Side-chain preferences of a minibinder against a ParB/Sulfiredoxin domain-containing protein

The target is a bacterial ParB/Sulfiredoxin domain-containing protein, represented by this sequence: MAKAKVKKIKWLADVEGHDYPAAESYLTLLYPQEKVAEMIARFKNAAIVQFKAKDIFRASRLSLLGVSNSHVEKDREKIKKGKSLSPLLLARDEQTGRVVIADGYHRMCAIYEFNEDAFIHCKII

The starting design is an 81-residue minibinder: GEEEEDEEEELEDIMEDIFLQVLNQAIVQADDEHERGELTDEEYERELRRLREAEEEFFRRVKSFKTLEEFQEFVKEVFFN

Structure prediction before any mutation:
């Protein structure tokens, strides 16, 4: 029985600059503006760490079943073409006990489909 | 120009990422409420239809939002009202 070849996911060394405004746009829906500014500053100073895709998924308490294939298709093609992905931006929400995916939800879904045990490069605050 | 097109596509990607994450959270919330007996079957199915209709409306309008603030108001009306 032939084993399926696992595609290695390439990661940029740091978060792309335009991902911070994207994260800010989402976080503003959840938190007051002053807290969001603090969170963005903390992200910019945070180190890159790694967690398995399945662990991030469980901590976020999100369902993959609601995600349209068309939305993750761009990231699937990036992975297939071997393009480097920007690390995710994650925030621990103490009030809910969930991990908020401030940026990178499409990337997380695409990676999970390829390999739920893949390590996701990210910053977590 | 070409730079304007790239910015519009990037804005669309940001809005889609945000909308789908919030939509997914709303679906999970409805599932949880239904499992706990806080929603009847009819209330649950009505909520899922409302969310699907919001998704359809989002994709009809995604190219029409002029600013992230306009998009954020749409999201607030659908999910936080």
């Amino acid at each position: 029985m032939a084993k399926a070849k696992v595609k290695k996911i390439k990661w940029l060394a740091d978060v792309e600059g335009h991902d911070y405004p994207a994260a800010e746009s989402y976080l503003t829906l959840l938190y007051p503006q002053e807290k969001v500014a603090e969170m963005i500053a903390r992200f910019k100073n945070a180190a890159i760490v790694q967690f398995k895709a399945k662990d991030i998924f469980r901590a976020s308490r999100l369902s993959l079943l609601g995600v349209s294939n068309s939305h993750v298709e761009k990231d699937r093609e990036k992975i297939k073409k071997g393009k480097s992905l920007s690390p995710l931006l994650l925030a621990r929400d103490e009030q809910t006990g969930r991990v908020v995916i401030a940026d990178g939800y499409h990337r997380m879904c695409a990676i999970y489909e390829f390999n739920e045990d893949a390590f996701i490069h990210c910053k977590i605050i | 120009g070409e730079e304007e097109e790239d910015e519009e596509e990037e804005l669309e990607d940001i809005m889609e990422d945000i909308f789908l994450q919030v939509l997914n959270q709303a679906i999970v919330q409805a599932d949880d409420e239904h499992e706990r007996g806080e929603l009847t079957d009819e209330e649950y199915e009505r909520e899922l239809r409302r969310l699907r209709e919001a998704e359809e409306e989002f994709f009809r309008r995604v190219k029409s939002f002029k600013t992230l603030e306009e998009f954020q108001e749409f999201v607030k009306e659908v999910f936080f009202n």

All structures and binding effects described here are computed predictions, not experimental measurements.

The first variant carries the binder swaps Glu16Ser and Leu68Phe. Glu16, in helix 1, packs against and hydrogen-bonds to target His71, while Leu68, in helix 3, grazes target Ser25. Predicted binding trails that of the parent, meaning the best design so far, which is kept until a variant improves on it. The variant has no reliable bound structure, and the loss cannot be assigned to either swap from this result alone.

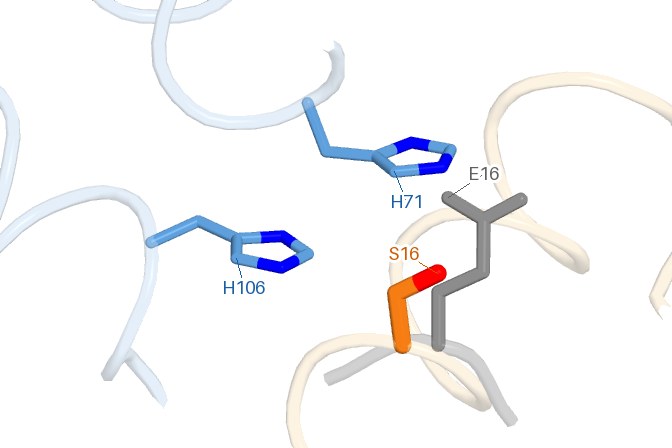
Glu16Ser is shown beside target His71 and His106, with the old side chain gray, the new one orange and target residues blue. Only one of the repeated predictions is pictured each time, with dashes for its possible hydrogen bonds; the text goes by what most predictions agree on, which may be fewer bonds.

The next variant pairs Phe59Glu in helix 2 with Val75Ala in helix 3. Phe59 lightly touches target His71, and Val75 rests on target Leu29. The calculations indicate that the pair disfavors complex formation. No dependable pose emerges, though removing hydrophobic bulk could weaken either the Leu29 contact or the binder's own fold.

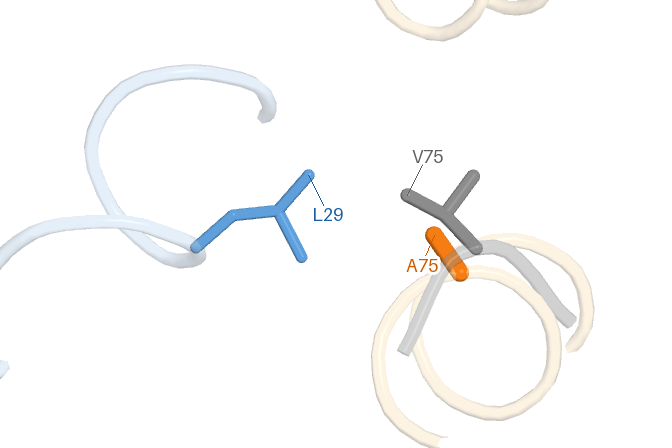
Val75Ala is shown with target Leu29.

Leu20Tyr and Asn24Leu both alter helix 1. Leu20 lies against target His71 and Tyr105, while Asn24 contacts target Leu62 and hydrogen-bonds to the backbone of target Ser63. Binding is expected to be weaker than the parent's. The new contacts are uncertain, but leucine cannot make the side-chain hydrogen bond, and tyrosine may be too bulky for position 20.

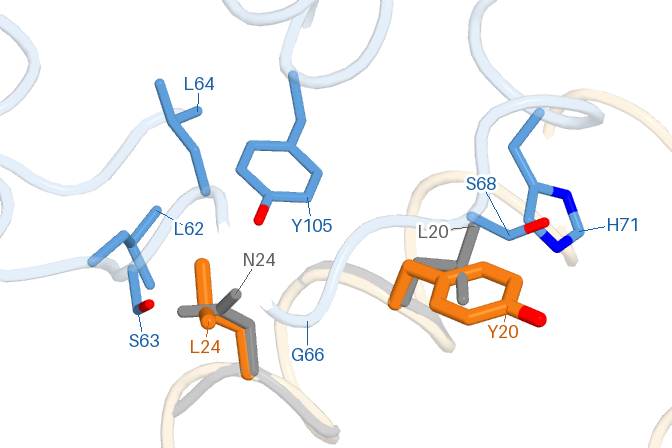
Asn24Leu and Leu20Tyr are laid onto the parent's pose, among target Leu62, Ser63, Leu64, Gly66, Ser68, His71 and Tyr105.

Leu68Phe is then made alone, replacing the leucine that grazes target Ser25. Once it is introduced, the design becomes a weaker binder in the prediction and cannot be placed with confidence. The rigid ring may fit poorly at this edge of the interface, and it could account for the first variant's loss.

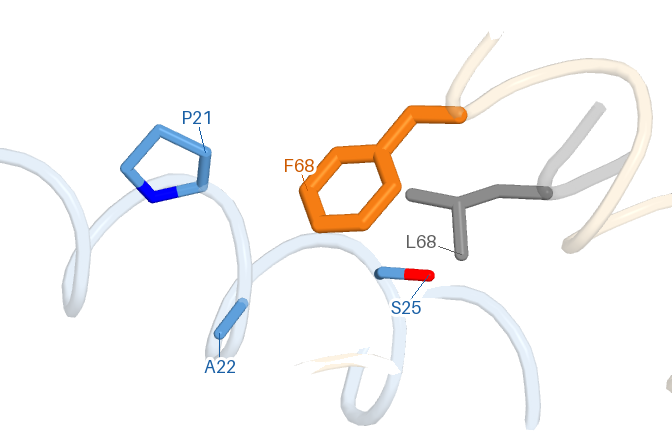
Leu68Phe is shown near target Pro21, Ala22 and Ser25.

Another variant combines Leu20Ala with Leu68Phe, changing the leucine on target His71 and Tyr105 and the one near target Ser25. Predicted affinity declines, and the bound arrangement is unresolved. Since Leu68Phe is unfavorable by itself, this says little about alanine at position 20.

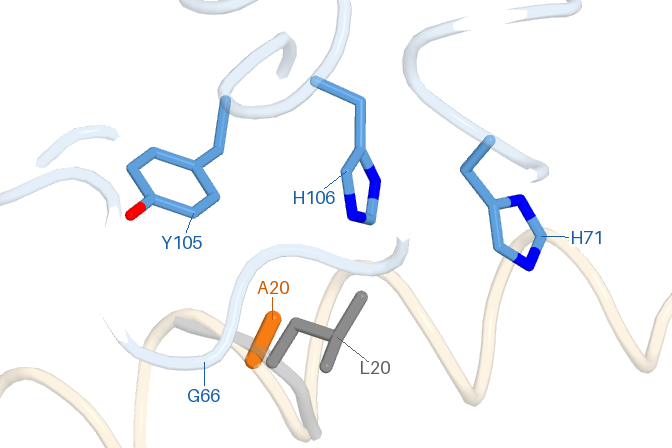
Leu20Ala is shown with target Gly66, His71, Tyr105 and His106.

Val28Asp replaces a helix 1 valine that just reaches target Arg61. Modelled binding falls behind the parent's. Although an acid near arginine could form a salt bridge, no trustworthy pose supports one. The position may need a nonpolar side chain instead.

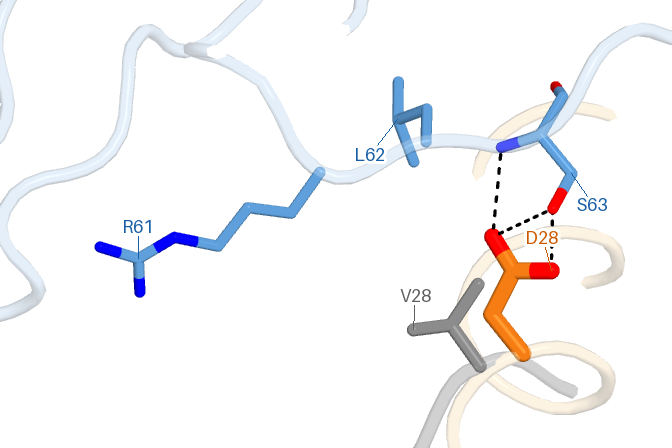
Val28Asp is shown beside target Arg61, Leu62 and Ser63.

Gly1Ser changes the binder's first residue, which lies in a loop and makes no lasting target contact. The calculations indicate that it is roughly neutral toward complex formation, so the starting design remains the parent. The serine also stays clear of the target, which probably explains the result. Binder Phe80 gains contact with target Leu30, without evident benefit.

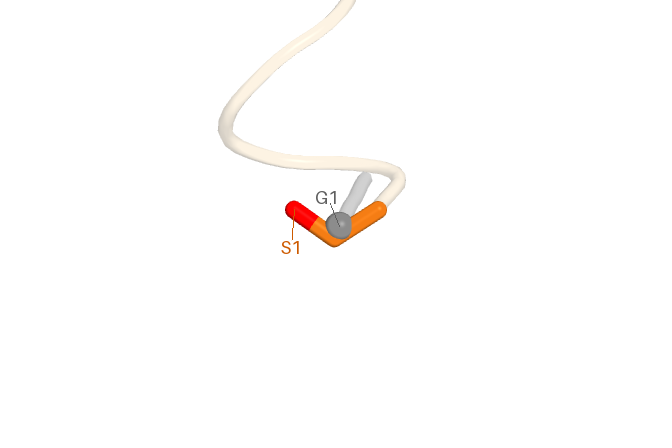
Gly1Ser is shown with the old binder laid onto the new pose and no target residue near enough to draw.

Glu16Ser, Val22Ala, Asn24Ser and Lys76Arg are made together. In the parent, Glu16 bonds to target His71, Val22 sits against target Tyr26, Asn24 engages target Leu62 and the Ser63 backbone, and Lys76 in helix 3 leans on target Leu29. Binding is expected to be stronger, and this variant becomes the parent.

Binder Ser16 now hydrogen-bonds to target His106 as well as His71, and Ser24 keeps the asparagine's contacts while settling against target Ser63. Binder Ala22 and Arg76 only brush their former partners. Elsewhere, binder Gln25 moves its hydrogen bond from target Tyr26 to Arg98, Gln72 gains one to target Thr28, and Phe80 meets target Leu30. Smaller side chains may let helix 1 seat more closely, but no single swap can be credited.

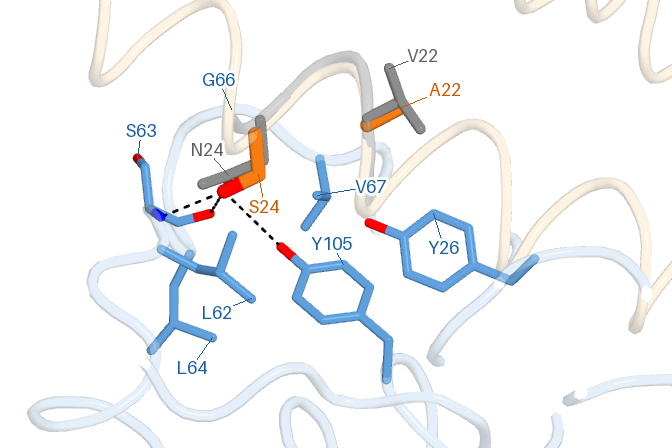
Asn24Ser and Val22Ala are shown among target Tyr26, Leu62, Ser63, Leu64, Gly66, Val67 and Tyr105.

Leu20Asp replaces a leucine that now contacts target Val67, Tyr105 and His106. With it, the design becomes a tighter binder in the prediction, and the swap is carried forward. Asp20 fits against target Leu65, Tyr105 and His106 and hydrogen-bonds to target Asn69 and His106. Binder Ser24 also gains a bond to the side chain of target Ser63. The short carboxylate probably satisfies polar groups that leucine cannot.

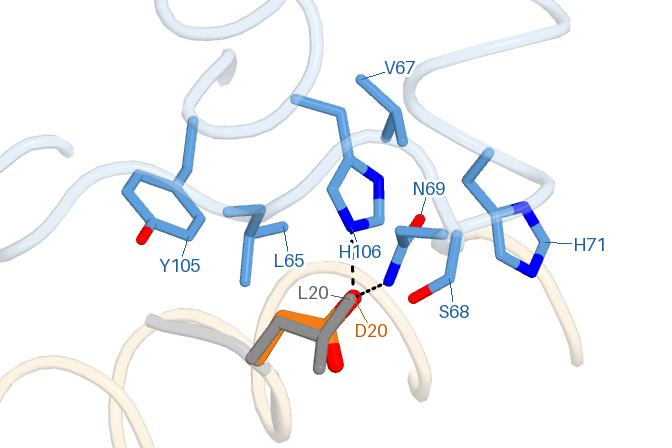
Leu20Asp is shown with target Leu65, Val67, Ser68, Asn69, His71, Tyr105 and His106.

Ser24Gln and Val28Arg follow. Ser24 touches target Leu62 and hydrogen-bonds to target Ser63 and Tyr105, while Val28 now rests on target Leu62 and Ser63. Computed affinity declines. Gln24 contacts target Leu65 and Tyr105 but lacks the serine's hydrogen bonds, and Arg28 brings positive charge close to target Arg61. Lost bonding and repulsion may both contribute.

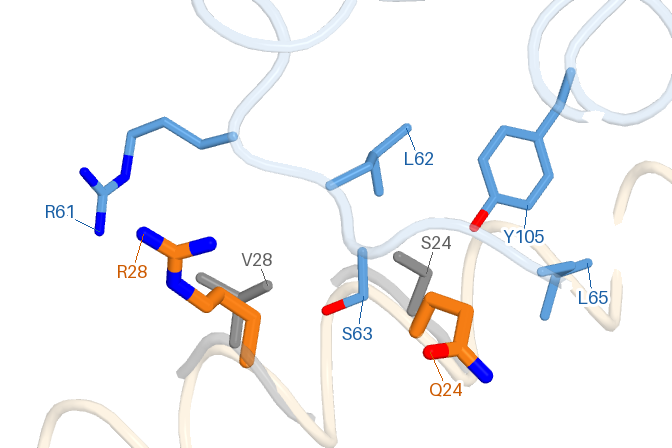
Ser24Gln and Val28Arg are shown with target Arg61, Leu62, Ser63, Leu65 and Tyr105.

Glu5Met and Asp20Arg change a helix 1 residue with no persistent target contact and the aspartate bonded to target Asn69 and His106. Predicted binding trails the parent's by a wide margin, with no credible pose. Asp20Arg is the likelier cause, since it puts a long cation where a short acid fits, though it is not tested alone.

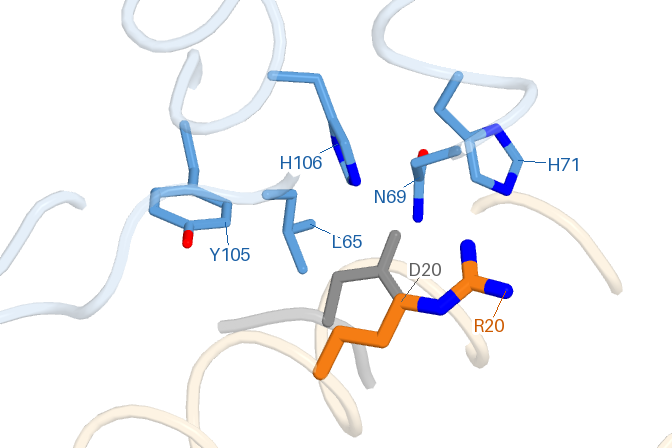
Asp20Arg is shown among target Leu65, Asn69, His71, Tyr105 and His106.

Ile14Phe enlarges a helix 1 residue that lies against target Ala22. The calculations indicate that it disfavors complex formation. Phe14 touches the same alanine, so the contacts do not explain the loss.

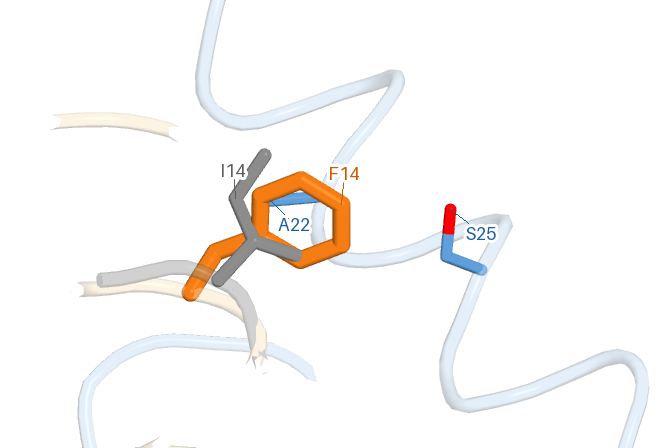
Ile14Phe is shown beside target Ala22 and Ser25.

Gly1Ser returns together with Gln72Asn. Gly1 has no stable partner, whereas Gln72, in helix 3, contacts target Leu29 and hydrogen-bonds to target Thr28 and the Ser25 backbone. Binding is expected to be stronger than the parent's, and both swaps are kept. Asn72 preserves those contacts and adds a bond to the hydroxyl of target Ser25, against which binder Leu68 now packs. The shorter amide is the probable source of the gain, as Ser1 remains away from the target and is about neutral on its own.

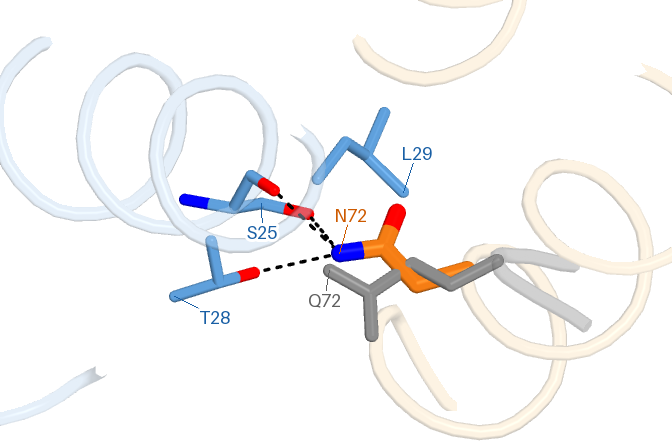
Gln72Asn is shown with target Ser25, Thr28 and Leu29.

The next variant combines Glu10Gln, Asp20Phe, Gln25Met and Arg76His. Glu10, in helix 1, grazes target His18, Asp20 bonds to target Asn69 and His106, Gln25 now lies on target Leu62, and Arg76 rests on target Leu29. Predicted affinity declines sharply. Phe20 contacts target Tyr105 and His106 without hydrogen bonding, Gln10 and Met25 keep the old contacts, and His76 scarcely reaches target Leu29. Binder Glu12 gains contact with target His71, but Ser24 loses its bonds to the side chains of target Ser63 and Tyr105, and Leu68 slips from target Ser25. Disruption of the polar network around position 20 is a plausible cause, though not an isolated one.

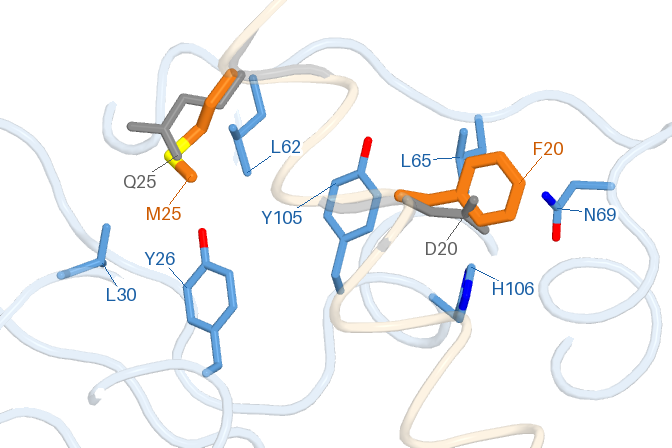
Asp20Phe and Gln25Met are shown with target Tyr26, Leu30, Leu62, Leu65, Asn69, Tyr105 and His106.

Glu12Phe, Ile18Phe, Asn72Phe and Phe80Tyr span helices 1 and 3. Glu12 brushes target His71, Ile18 sits on target Ser25 and Tyr26, Asn72 bonds to target Ser25 and Thr28, and Phe80 covers target Leu29 and Leu30. Modelled binding falls far short of the parent's. Phe12 packs against target His71, Phe18 against target Ala22 and Tyr26, and Phe72 against target Ser25, Tyr26 and Leu29, while Tyr80 keeps the same partners. However, the hydrogen bonds at position 72 vanish, and binder Ile14 and Leu68 lose their packing. Added aromatic surface apparently cannot make up for these losses.

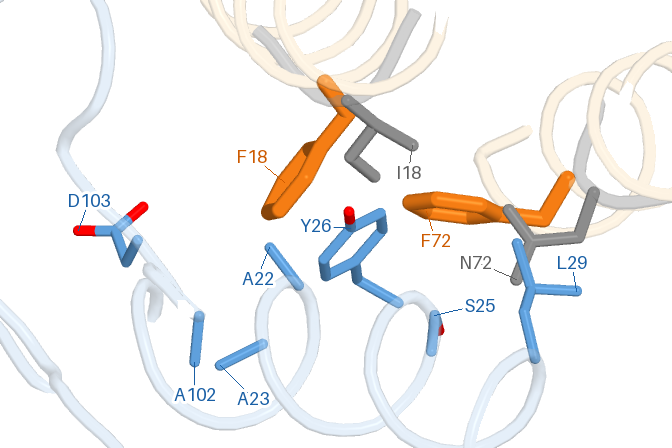
Asn72Phe and Ile18Phe are shown among target Ala22, Ala23, Ser25, Tyr26, Leu29, Ala102 and Asp103.

Glu2Ser and Glu10Ile remove acids early in helix 1. Glu2 has no regular target contact, and Glu10 only skims target His18. Once they are introduced, the design becomes a tighter binder in the prediction and takes over as parent. Ser2 stays free, while Ile10 packs against target His18. Nonpolar contact with that ring is a likely reason, although reduced negative charge may also help.

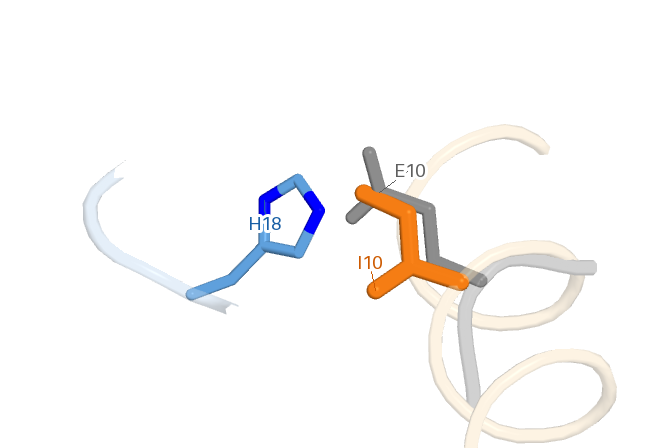
Glu10Ile is shown beside target His18.

Gln25Leu and Leu68Phe replace residues resting on target Leu62 and Ser25, respectively. Computed affinity drops steeply. Leu25 retains its contact, but Phe68 hardly reaches target Ser25. That serine also loses packing from binder Ile18 and its backbone bond to binder Asn72, and binder Asp17 loses a hydrogen bond to target His106. The ring may unseat both helices, in keeping with its earlier results, though Gln25Leu could contribute.

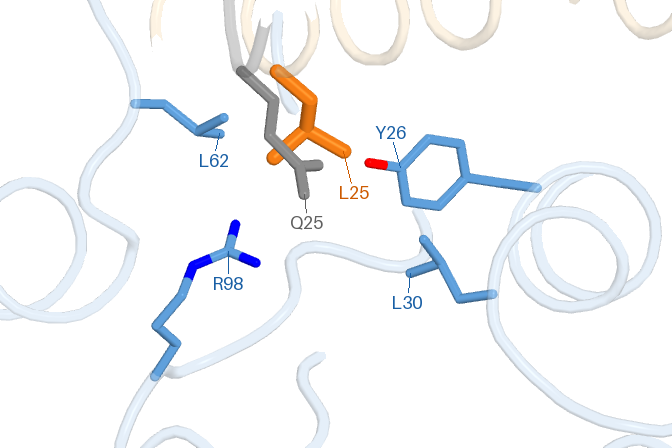
Gln25Leu is shown with target Tyr26, Leu30, Leu62 and Arg98.

Glu12Arg and Ile18Val alter the glutamate that brushes target His71 and the isoleucine on target Ser25 and Tyr26. Predicted binding trails far behind the parent's. Arg12 remains marginal, and Val18 reaches only target Tyr26. Target Ser25 also loses packing from binder Leu68 and its backbone bond to binder Asn72, while binder Asp17 trades a bond to target His106 for one to the backbone of target Gly104. Valine may be too short to support this region, but an effect of the charge reversal cannot be excluded.

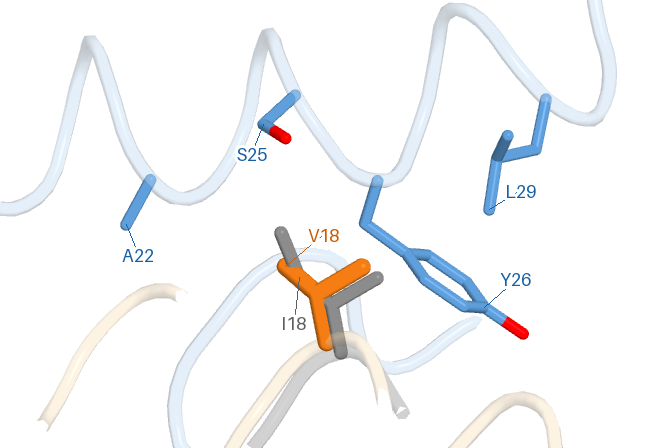
Ile18Val is shown near target Ala22, Ser25, Tyr26 and Leu29.

The best design overall carries Gly1Ser, Glu2Ser, Glu10Ile, Glu16Ser, Leu20Asp, Val22Ala, Asn24Ser, Gln72Asn and Lys76Arg. Its interface is modelled with confidence, and it is predicted to bind far better than the starting design. Its sequence is: SSEEEDEEEILEDIMSDIFDQALSQAIVQADDEHERGELTDEEYERELRRLREAEEEFFRRVKSFKTLEEFNEFVREVFFN

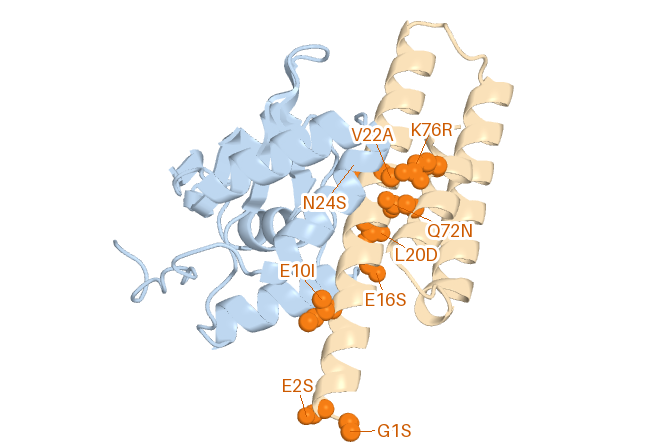
The final complex is shown with the target pale blue, the binder pale orange and side chains that differ from the start as orange spheres.

Against this target, the predictions favor short polar side chains along the middle of binder helix 1: Ser16 for target His71, Asp20 for target Asn69 and His106, and Ser24 for target Ser63 and Tyr105. Asp20 has the clearest support, since it is tested alone. Unchanged binder residues complete this surface, although their alternatives are untested. Glu9 and Asp13 form salt bridges with target Lys74, Asp17 bonds to target Tyr105 and His106 despite lying near target Asp103, and Gln21 reaches between target Tyr26, Leu62 and Tyr105 to the Ile101 backbone.

Around this polar center, the predictions favor moderately sized aliphatic residues: Ile10 on target His18, Ile14 on target Ala22, Ile18 on target Ser25 and Tyr26, Val28 on target Leu62 and Leu68 on target Ser25. In helix 3, they favor a short amide at position 72 for target Ser25 and Thr28, with binder Val75, Arg76 and Phe80 covering target Leu29. They disfavor phenylalanine at binder positions 14 and 68 and aspartate at 28. Less directly, the combined swaps argue against large side chains at 20, 24 and 72, a change of size at 18, and positive charge beside target Arg61.